Mutations in a minibinder against a bacterial ATP-binding protein

The target was a bacterial ATP-binding protein, or possibly one domain of it.

Target sequence: MTVSLADVLIHIDETLSAEDRSDVEGLLRDVEGVVSVHNPEDRPHLTLVGYRPDVTDAGTLLQGIRAKGVHAQMVGL

Starting binder sequence: HNELSEEELREMQDQFGKEVWDLAEELVEQSKTEEEAMRKFAKYVEAFERKFGASRESILRLGRKIIRALMKYQ

Folding the sequences together gives this model.
């Protein structure tokens, strides 16, 4: 079976600590359908998420991040 | 293409995202506009297709997302 993959690039307005960024990465990795999470050290406000679009979607991921109380949006559109 | 395990897919997608990101950063540093950076990025699409099995469209879409964001959030 061939797996479809999608990507979303998310910007978080707040300057989060390394610990808080790690918490965000962890919550994203725990979402069923998420296969990769990349938050570069030199771009702490940007996170690239790879996911299975037949399992989840970018809106669900964004909602999960916003539930942490941060201002976040999809970028690079 | 053979079916991939979940772990293999995760590893491949992680490496794919990292490599596109690293290249995009380099190209943005060498370019004045998004269009210039995208023209340079397009030269690598075939290599990404061969290495990761991703479609041309998905590679270009990902590259554009990253390049556009890097140009905006420098």
């Amino acid at each position: 079976m061939t797996v479809s993959l999608a990507d979303v690039l998310i910007h978080i307005d707040e300057t989060l600590s390394a610990e808080d960024r790690s918490d965000v990465e962890g919550l994203l990795r725990d979402v069923e359908g998420v296969v990769s999470v990349h938050n570069p050290e030199d771009r702490p406000h940007l996170t690239l998420v790879g996911y299975r679009p037949d399992v989840t979607d970018a809106g669900t991921l964004l909602q999960g991040i916003r539930a942490k109380g941060v201002h976040a949006q999809m970028v690079g559109l | 293409h053979n079916e991939l395990s979940e772990e293999e897919l995760r590893e491949m997608q992680d490496q794919f995202g990292k490599e596109v990101w690293d290249l995009a950063e380099e190209l943005v540093e060498q370019s004045k506009t998004e269009e210039e950076a995208m023209r340079k990025f397009a030269k690598y699409v075939e290599a990404f297709e061969r290495k990761f099995g991703a479609s041309r469209e998905s590679i270009l879409r990902l590259g554009r997302k990253i390049i556009r964001a890097l140009m905006k959030y420098q």

All structures and binding effects described here were computed, not measured.

With R10K introduced, the predicted affinity of the binder for the target rose. In the binder's first helix, lysine lay against target Val35 just as arginine had. The new contacts appeared elsewhere: binder Asp14 formed a salt bridge with target Arg29, while binder Lys65 paired with target Asp7 and touched target Leu9. The smaller side chain may have let the helices settle more favorably. This variant became the running best.

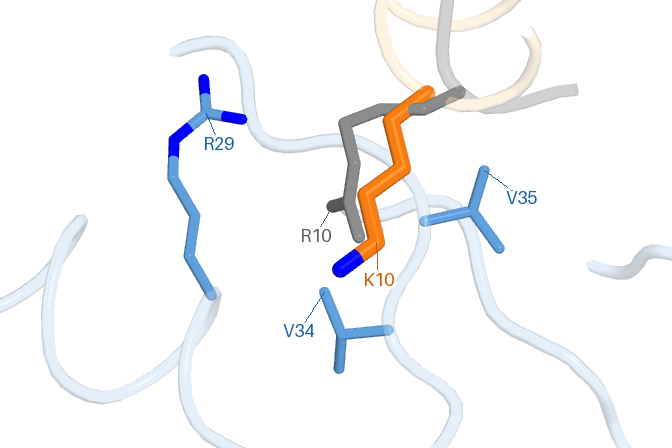
R10K, with the old side chain in gray, the new one in orange, and target Arg29, Val34 and Val35 in blue. Throughout, dashed lines are the polar contacts of just the one model drawn; the discussion ignores those that don't recur across predictions.

After Y73S, the binder was predicted to hold the target far more loosely than the running best did. Tyr73, in the loop at the binder's C-terminal end, had rested against target His11 and Val75 and made a backbone hydrogen bond with target Arg43. With serine, the binder could not be placed reliably, suggesting that the large ring helped anchor it. Tyr73 was retained.

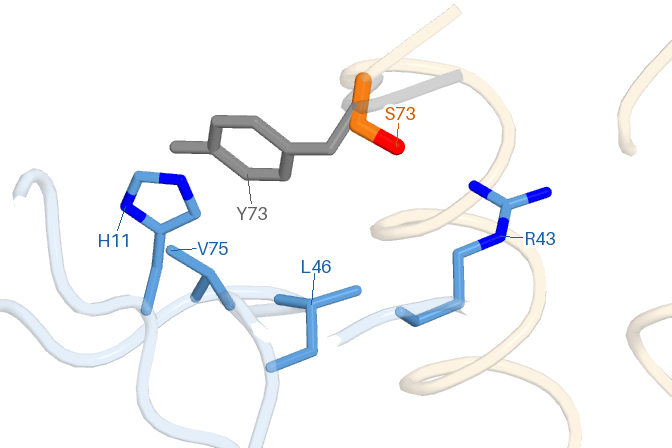
Y73S laid onto the earlier design's pose, with target His11, Arg43, Leu46 and Val75.

The modelled interface after S58Y and K65L, both in the binder's third helix, was more stable. Ser58 had made no lasting contact, whereas tyrosine reached target Leu5 and Asp7 and hydrogen bonded to the latter. Replacing Lys65 gave up its salt bridge and backbone hydrogen bond to target Asp7 and its contact with Gly76, but leucine lay along the target strand at Asp7, Val8 and Leu9. Binder Arg68 also let go of target Gly76 and Leu77. The new packing plausibly outweighed these losses, though this variant could not divide the credit. Both mutations were carried forward.

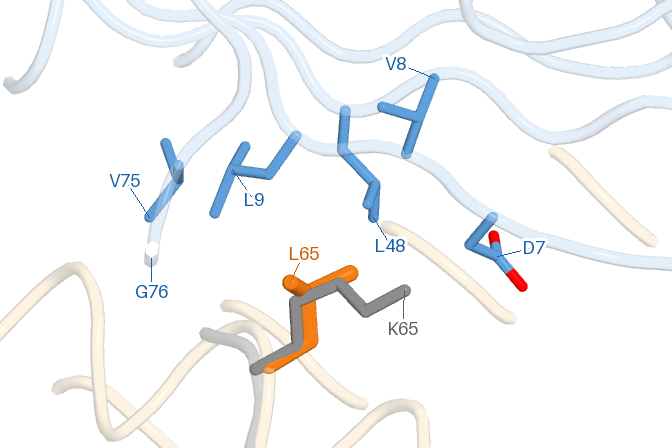
K65L with target Asp7, Val8, Leu9, Leu48, Val75 and Gly76.

As far as binding the target went, A54V was computed to be detrimental. Neither alanine nor valine at this binder loop position made steady contact with the target, but binder Leu65 lost touch with target Val8. The branched side chain may have disturbed the loop leading into the third helix, an indirect effect that the contacts could not establish. The mutation was dropped.

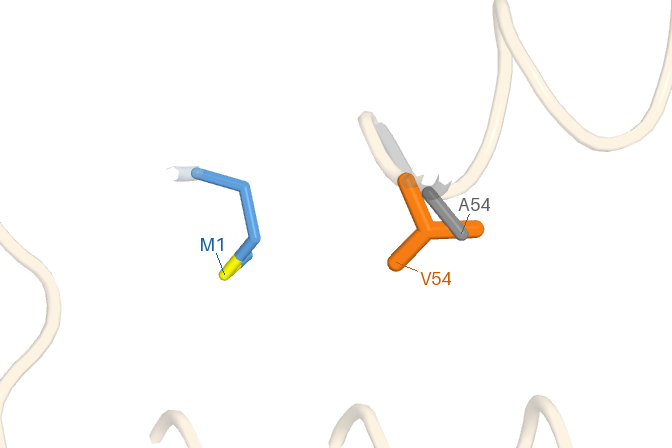
A54V with target Met1.

The K18R variant was expected to bind on par with the running best. Lysine and arginine at this first-helix position both leaned on target His38. Each offers a long, flexible chain with a positive tip, which probably made them interchangeable here. Lys18 stayed.

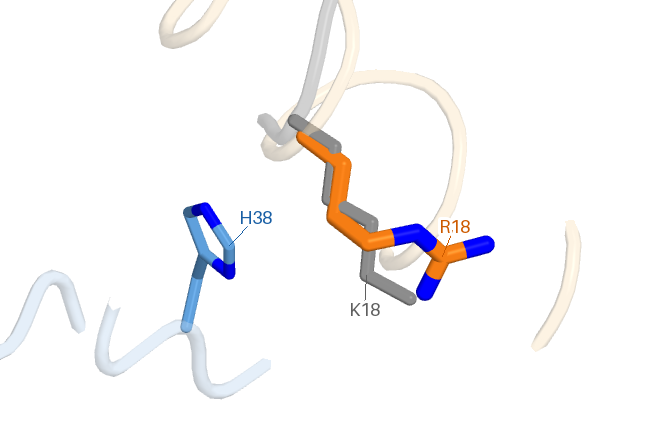
K18R with target His38.

The predicted outcome of Q13R was a large loss of binding. Gln13, in the binder's first helix, had fitted against target Leu5, Val35 and Ser36, and arginine kept only Val35. Binder Arg61 gained a hydrogen bond to the backbone of target Leu5, while binder Leu70 parted from target Arg43. A longer, charged side chain apparently suited this uncharged patch poorly and may have shifted the binder. It was not adopted.

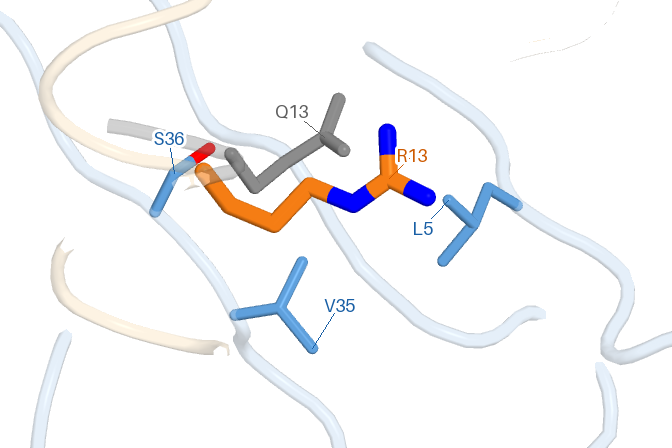
Q13R with target Leu5, Val35 and Ser36.

With D14M introduced, the computed affinity fell. Asp14, in the binder's first helix, had formed a salt bridge with target Arg29, touched Ser36 and hydrogen bonded to the backbone of Val37. Methionine lay against target Ser36 and Val37 but made neither polar interaction, and binder Leu65 lost its contact with target Val8. Nonpolar bulk seemed a poor substitute at a site offering polar partners, and Asp14 remained.

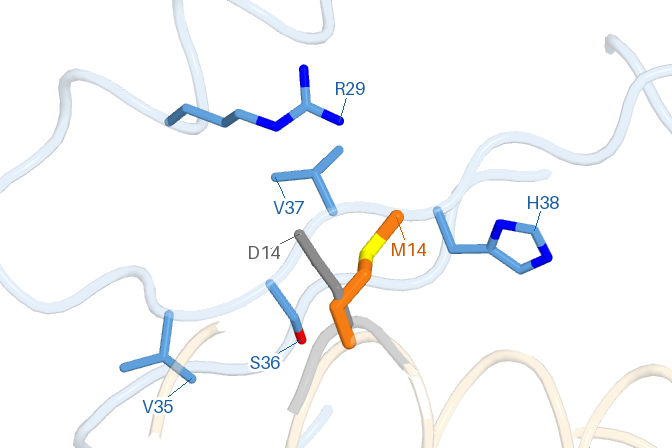
D14M with target Arg29 and Val35 through His38.

After D14S and W21M, both in the first helix, the modelled binder held the target much more loosely than the running best did. Serine only grazed target Ser36, without aspartate's links to Arg29 and Val37. Binder Trp21 had spread across target Leu9, His38, Pro40, Arg43, Leu46 and Leu48, of which methionine reached only Pro40 and Leu48. A thin, flexible chain cannot cover the area of an indole ring, but either mutation could have driven the loss. Both were discarded.

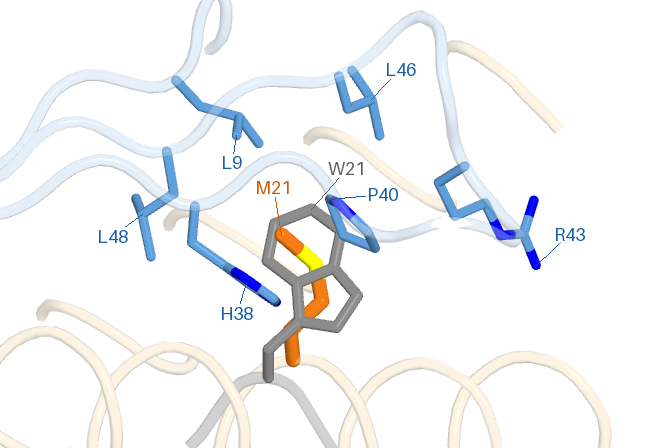
W21M with target Leu9, His38, Pro40, Arg43, Leu46 and Leu48.

The interface after Y58S was predicted to be far less stable. Restoring the original serine removed the packing against target Leu5 and Asp7 and the hydrogen bond to Asp7, with nothing steady in their place. Because binder Leu65 was still present, this reversal isolated the tyrosine and indicated that it mattered greatly in the earlier pair. Tyr58 was kept.

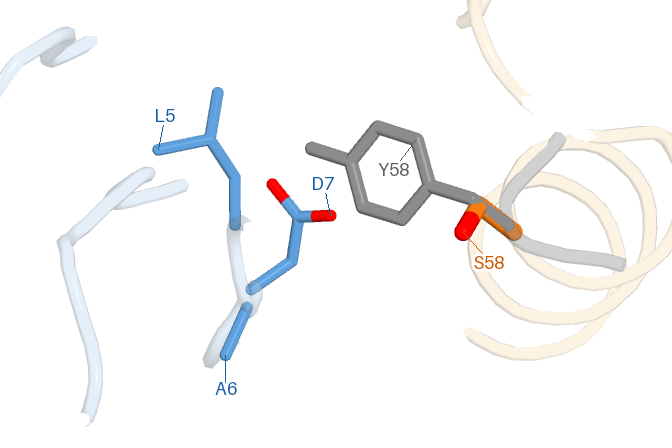
Y58S with target Leu5, Ala6 and Asp7.

For predicted binding to the target, Y58K was detrimental. Lysine formed a salt bridge with target Asp7 but did not reproduce the tyrosine's packing against Leu5 and Asp7. The loss was milder than with serine, which suggested that a charge pair recovered part of what the ring and its hydroxyl had supplied. The running best was unchanged.

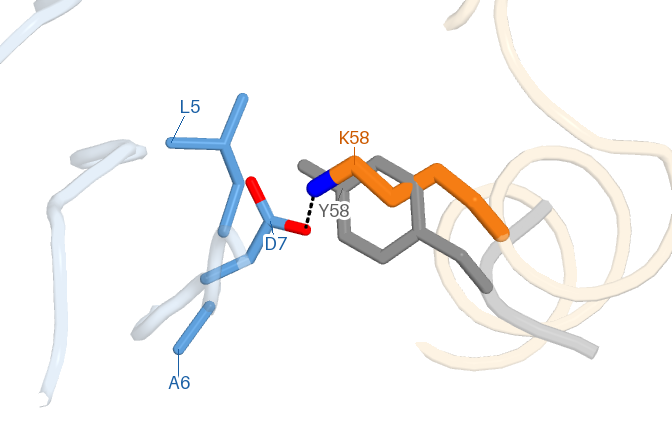
Y58K with target Leu5, Ala6 and Asp7.

The R68H variant was expected to bind more strongly than the running best. Arg68, in the binder's third helix, no longer had a steady partner on the target. Histidine hydrogen bonded to the backbone of target Gly76 and rested against Leu77. Its compact ring may have fitted beside the end of the target chain more easily than a long, mobile arginine. R68H was carried forward.

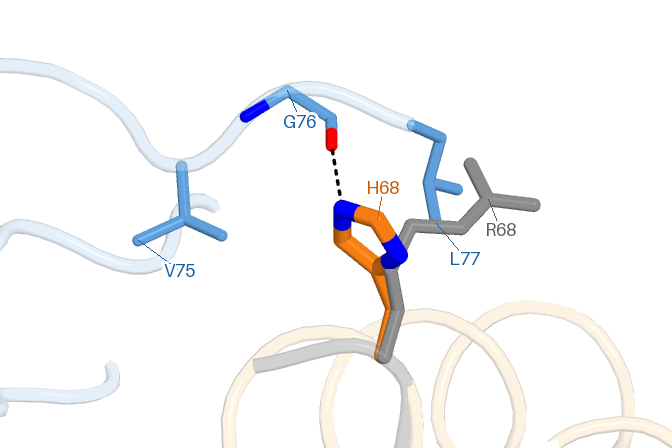
R68H with target Val75, Gly76 and Leu77.

The computed outcome of L62H with Y73I was a large loss of binding. Leu62, in the binder's third helix, had sat against target Asp7 and Leu48, and binder Tyr73 against target His11, Leu46 and Val75. No dependable arrangement of the complex emerged, so the new contacts were unknown. Burying a polar histidine and removing the tyrosine ring were both plausible causes, and neither mutation was kept.

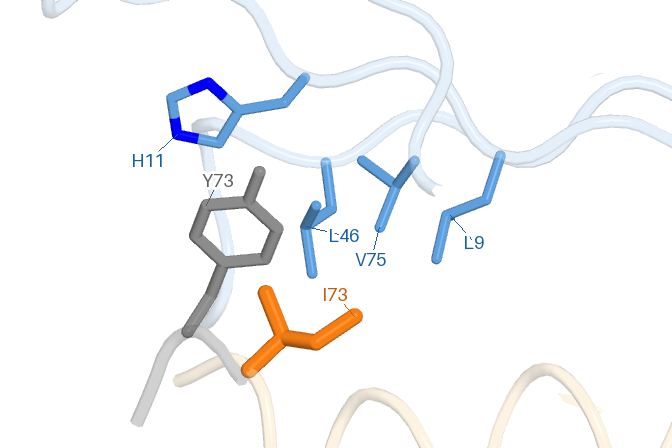
Y73I with target Leu9, His11, Leu46 and Val75.

With K18F and E57G introduced, the predicted affinity dropped. Phenylalanine touched target His38 as lysine had, and position 57, in the binder's third helix, had no stable target contact before or after. The contacts therefore did not explain the result. Glycine tends to destabilize helices, but its effect could not be separated from that of the phenylalanine. The pair was set aside.

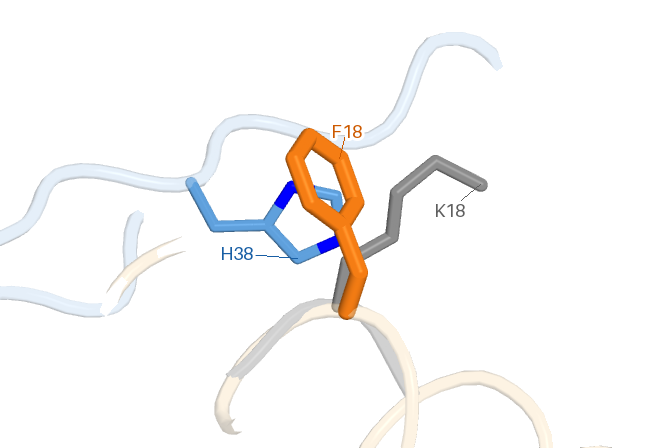
K18F with target His38.

After G17A, the binder was predicted to hold the target more tightly than the running best did. Gly17, in the binder's first helix, had only brushed target His38 and Leu48, and alanine brushed these and Ser36. Binder His68 meanwhile lost its contacts with target Gly76 and Leu77, so the contacts alone hardly accounted for the gain. The added methyl group may have steadied the helix or filled a small gap. This variant became the running best.

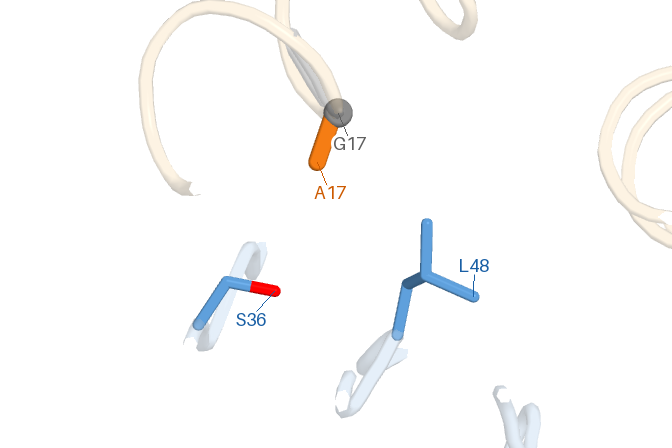
G17A with target Ser36 and Leu48.

The modelled interface after D14N was about as stable as before. Asparagine replaced the salt bridge to target Arg29 with a hydrogen bond, still touched Ser36, and bonded to the backbone of Val35 as well as Val37. Binder His68 also regained target Gly76 and Leu77. Taken with the methionine result, this suggested that position 14 depended more on hydrogen bonding than on negative charge. The running best kept Asp14.

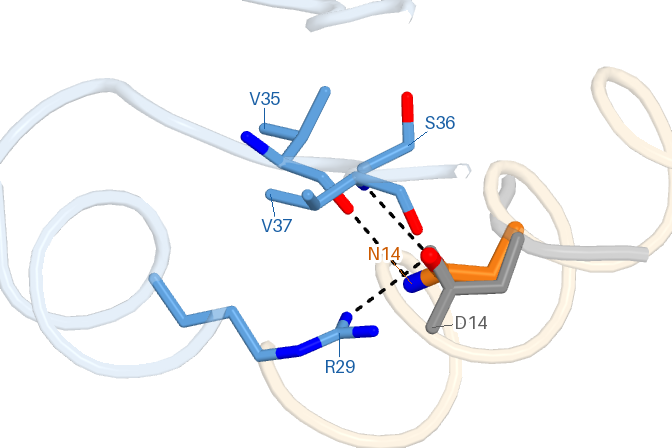
D14N with target Arg29, Val35, Ser36 and Val37.

Where binding was concerned, Y73V was predicted to be harmful. Valine held none of the tyrosine's contacts with target His11, Leu46 and Val75, nor its backbone hydrogen bond with Arg43. Binder Lys10 also left target Val35, although binder Arg61 gained a hydrogen bond to the backbone of target Leu5. Like serine, valine was probably too small to span this patch, despite being hydrophobic. It was rejected.

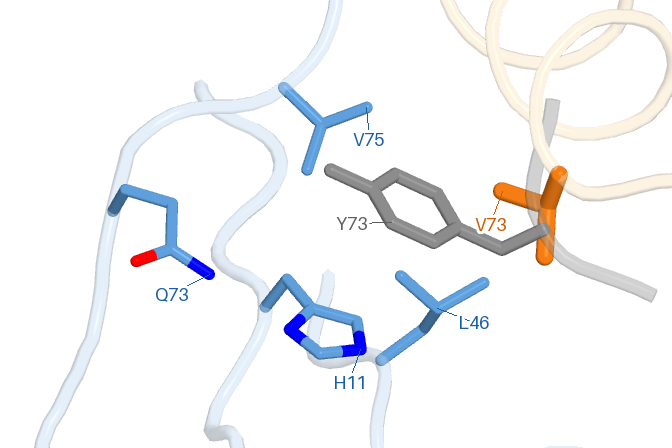
Y73V with target His11, Leu46, Gln73 and Val75.

The E26K variant was expected to match the running best in binding. Neither glutamate nor lysine at this first-helix position engaged the target, which was presumably why even a charge reversal made no real difference. The mutation was not carried forward.

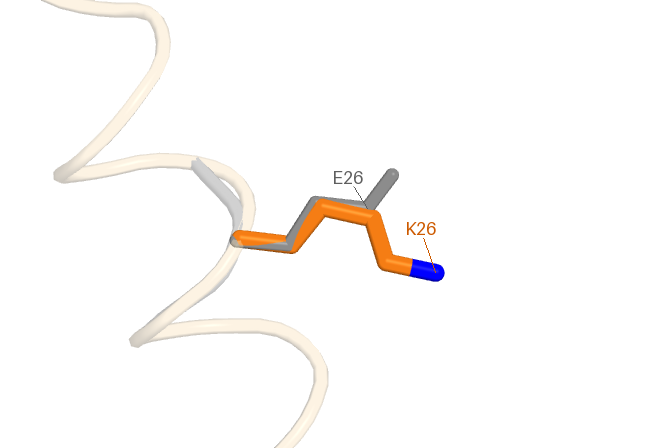
E26K, with no target residue close enough to be drawn.

The outcome of K18R, now in a binder carrying Ala17 and His68, was no real change in predicted binding. Arginine again took over lysine's contact with target His38 and added nothing new, so the neighboring alanine did not appear to alter what this position tolerated. Lys18 was retained.

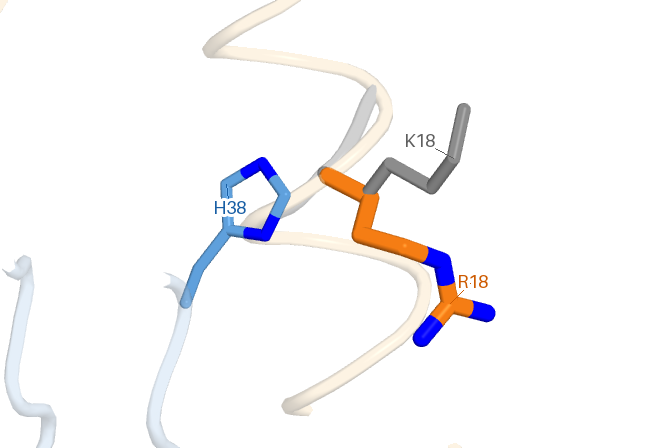
K18R with target His38.

The best design overall carried R10K, G17A, S58Y, K65L and R68H. It was predicted to bind far better than the starting design, and its interface was modelled with confidence.

Final binder sequence: HNELSEEELKEMQDQFAKEVWDLAEELVEQSKTEEEAMRKFAKYVEAFERKFGASREYILRLGRLIIHALMKYQ

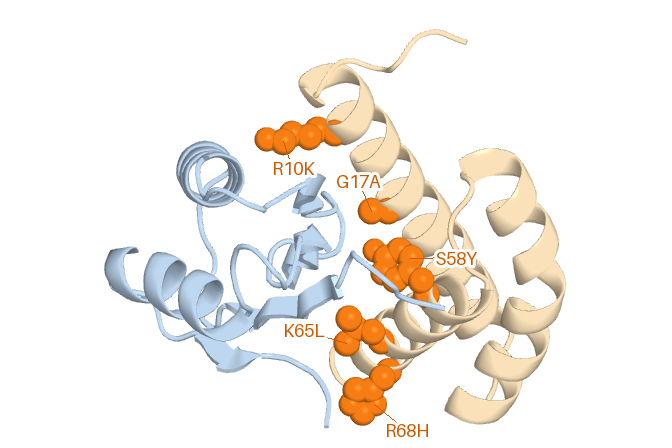
The whole final complex, with the target in pale blue, the binder in pale orange, and side chains that differ from the start as orange spheres.

Overall, the predictions favored a binder that laid its first and third helices across the target's strands, with aromatic side chains covering the broad patches. Binder Tyr58 combined packing against target Leu5 and Asp7 with a hydrogen bond to Asp7, and binder Tyr73 covered target His11, Leu46 and Val75. Single mutations supported both tyrosines. Binder Trp21 spanned the surface around target Leu9, His38 and Leu48, while binder Leu62, Leu65, Ile66 and Ala69 together supplied nonpolar packing over target Asp7, Leu9 and Leu48. None of these was mutated alone, so their individual importance was less certain.

Along the first helix, the predictions favored lysine over arginine at position 10 and glutamine over arginine at 13, both beside target Val35. They favored aspartate or asparagine at 14, to engage target Arg29 and the nearby backbone, and alanine over glycine at 17. Lysine and arginine served equally at 18, and position 26 accepted either charge. In the third helix, histidine was preferred to arginine at 68, although its contacts did not persist in the final model.

The changes to avoid, according to the predictions, were replacing either interface tyrosine with a smaller or nonaromatic residue, putting arginine at position 13, trading the polar bonds at 14 for nonpolar packing, and placing valine in the loop at 54.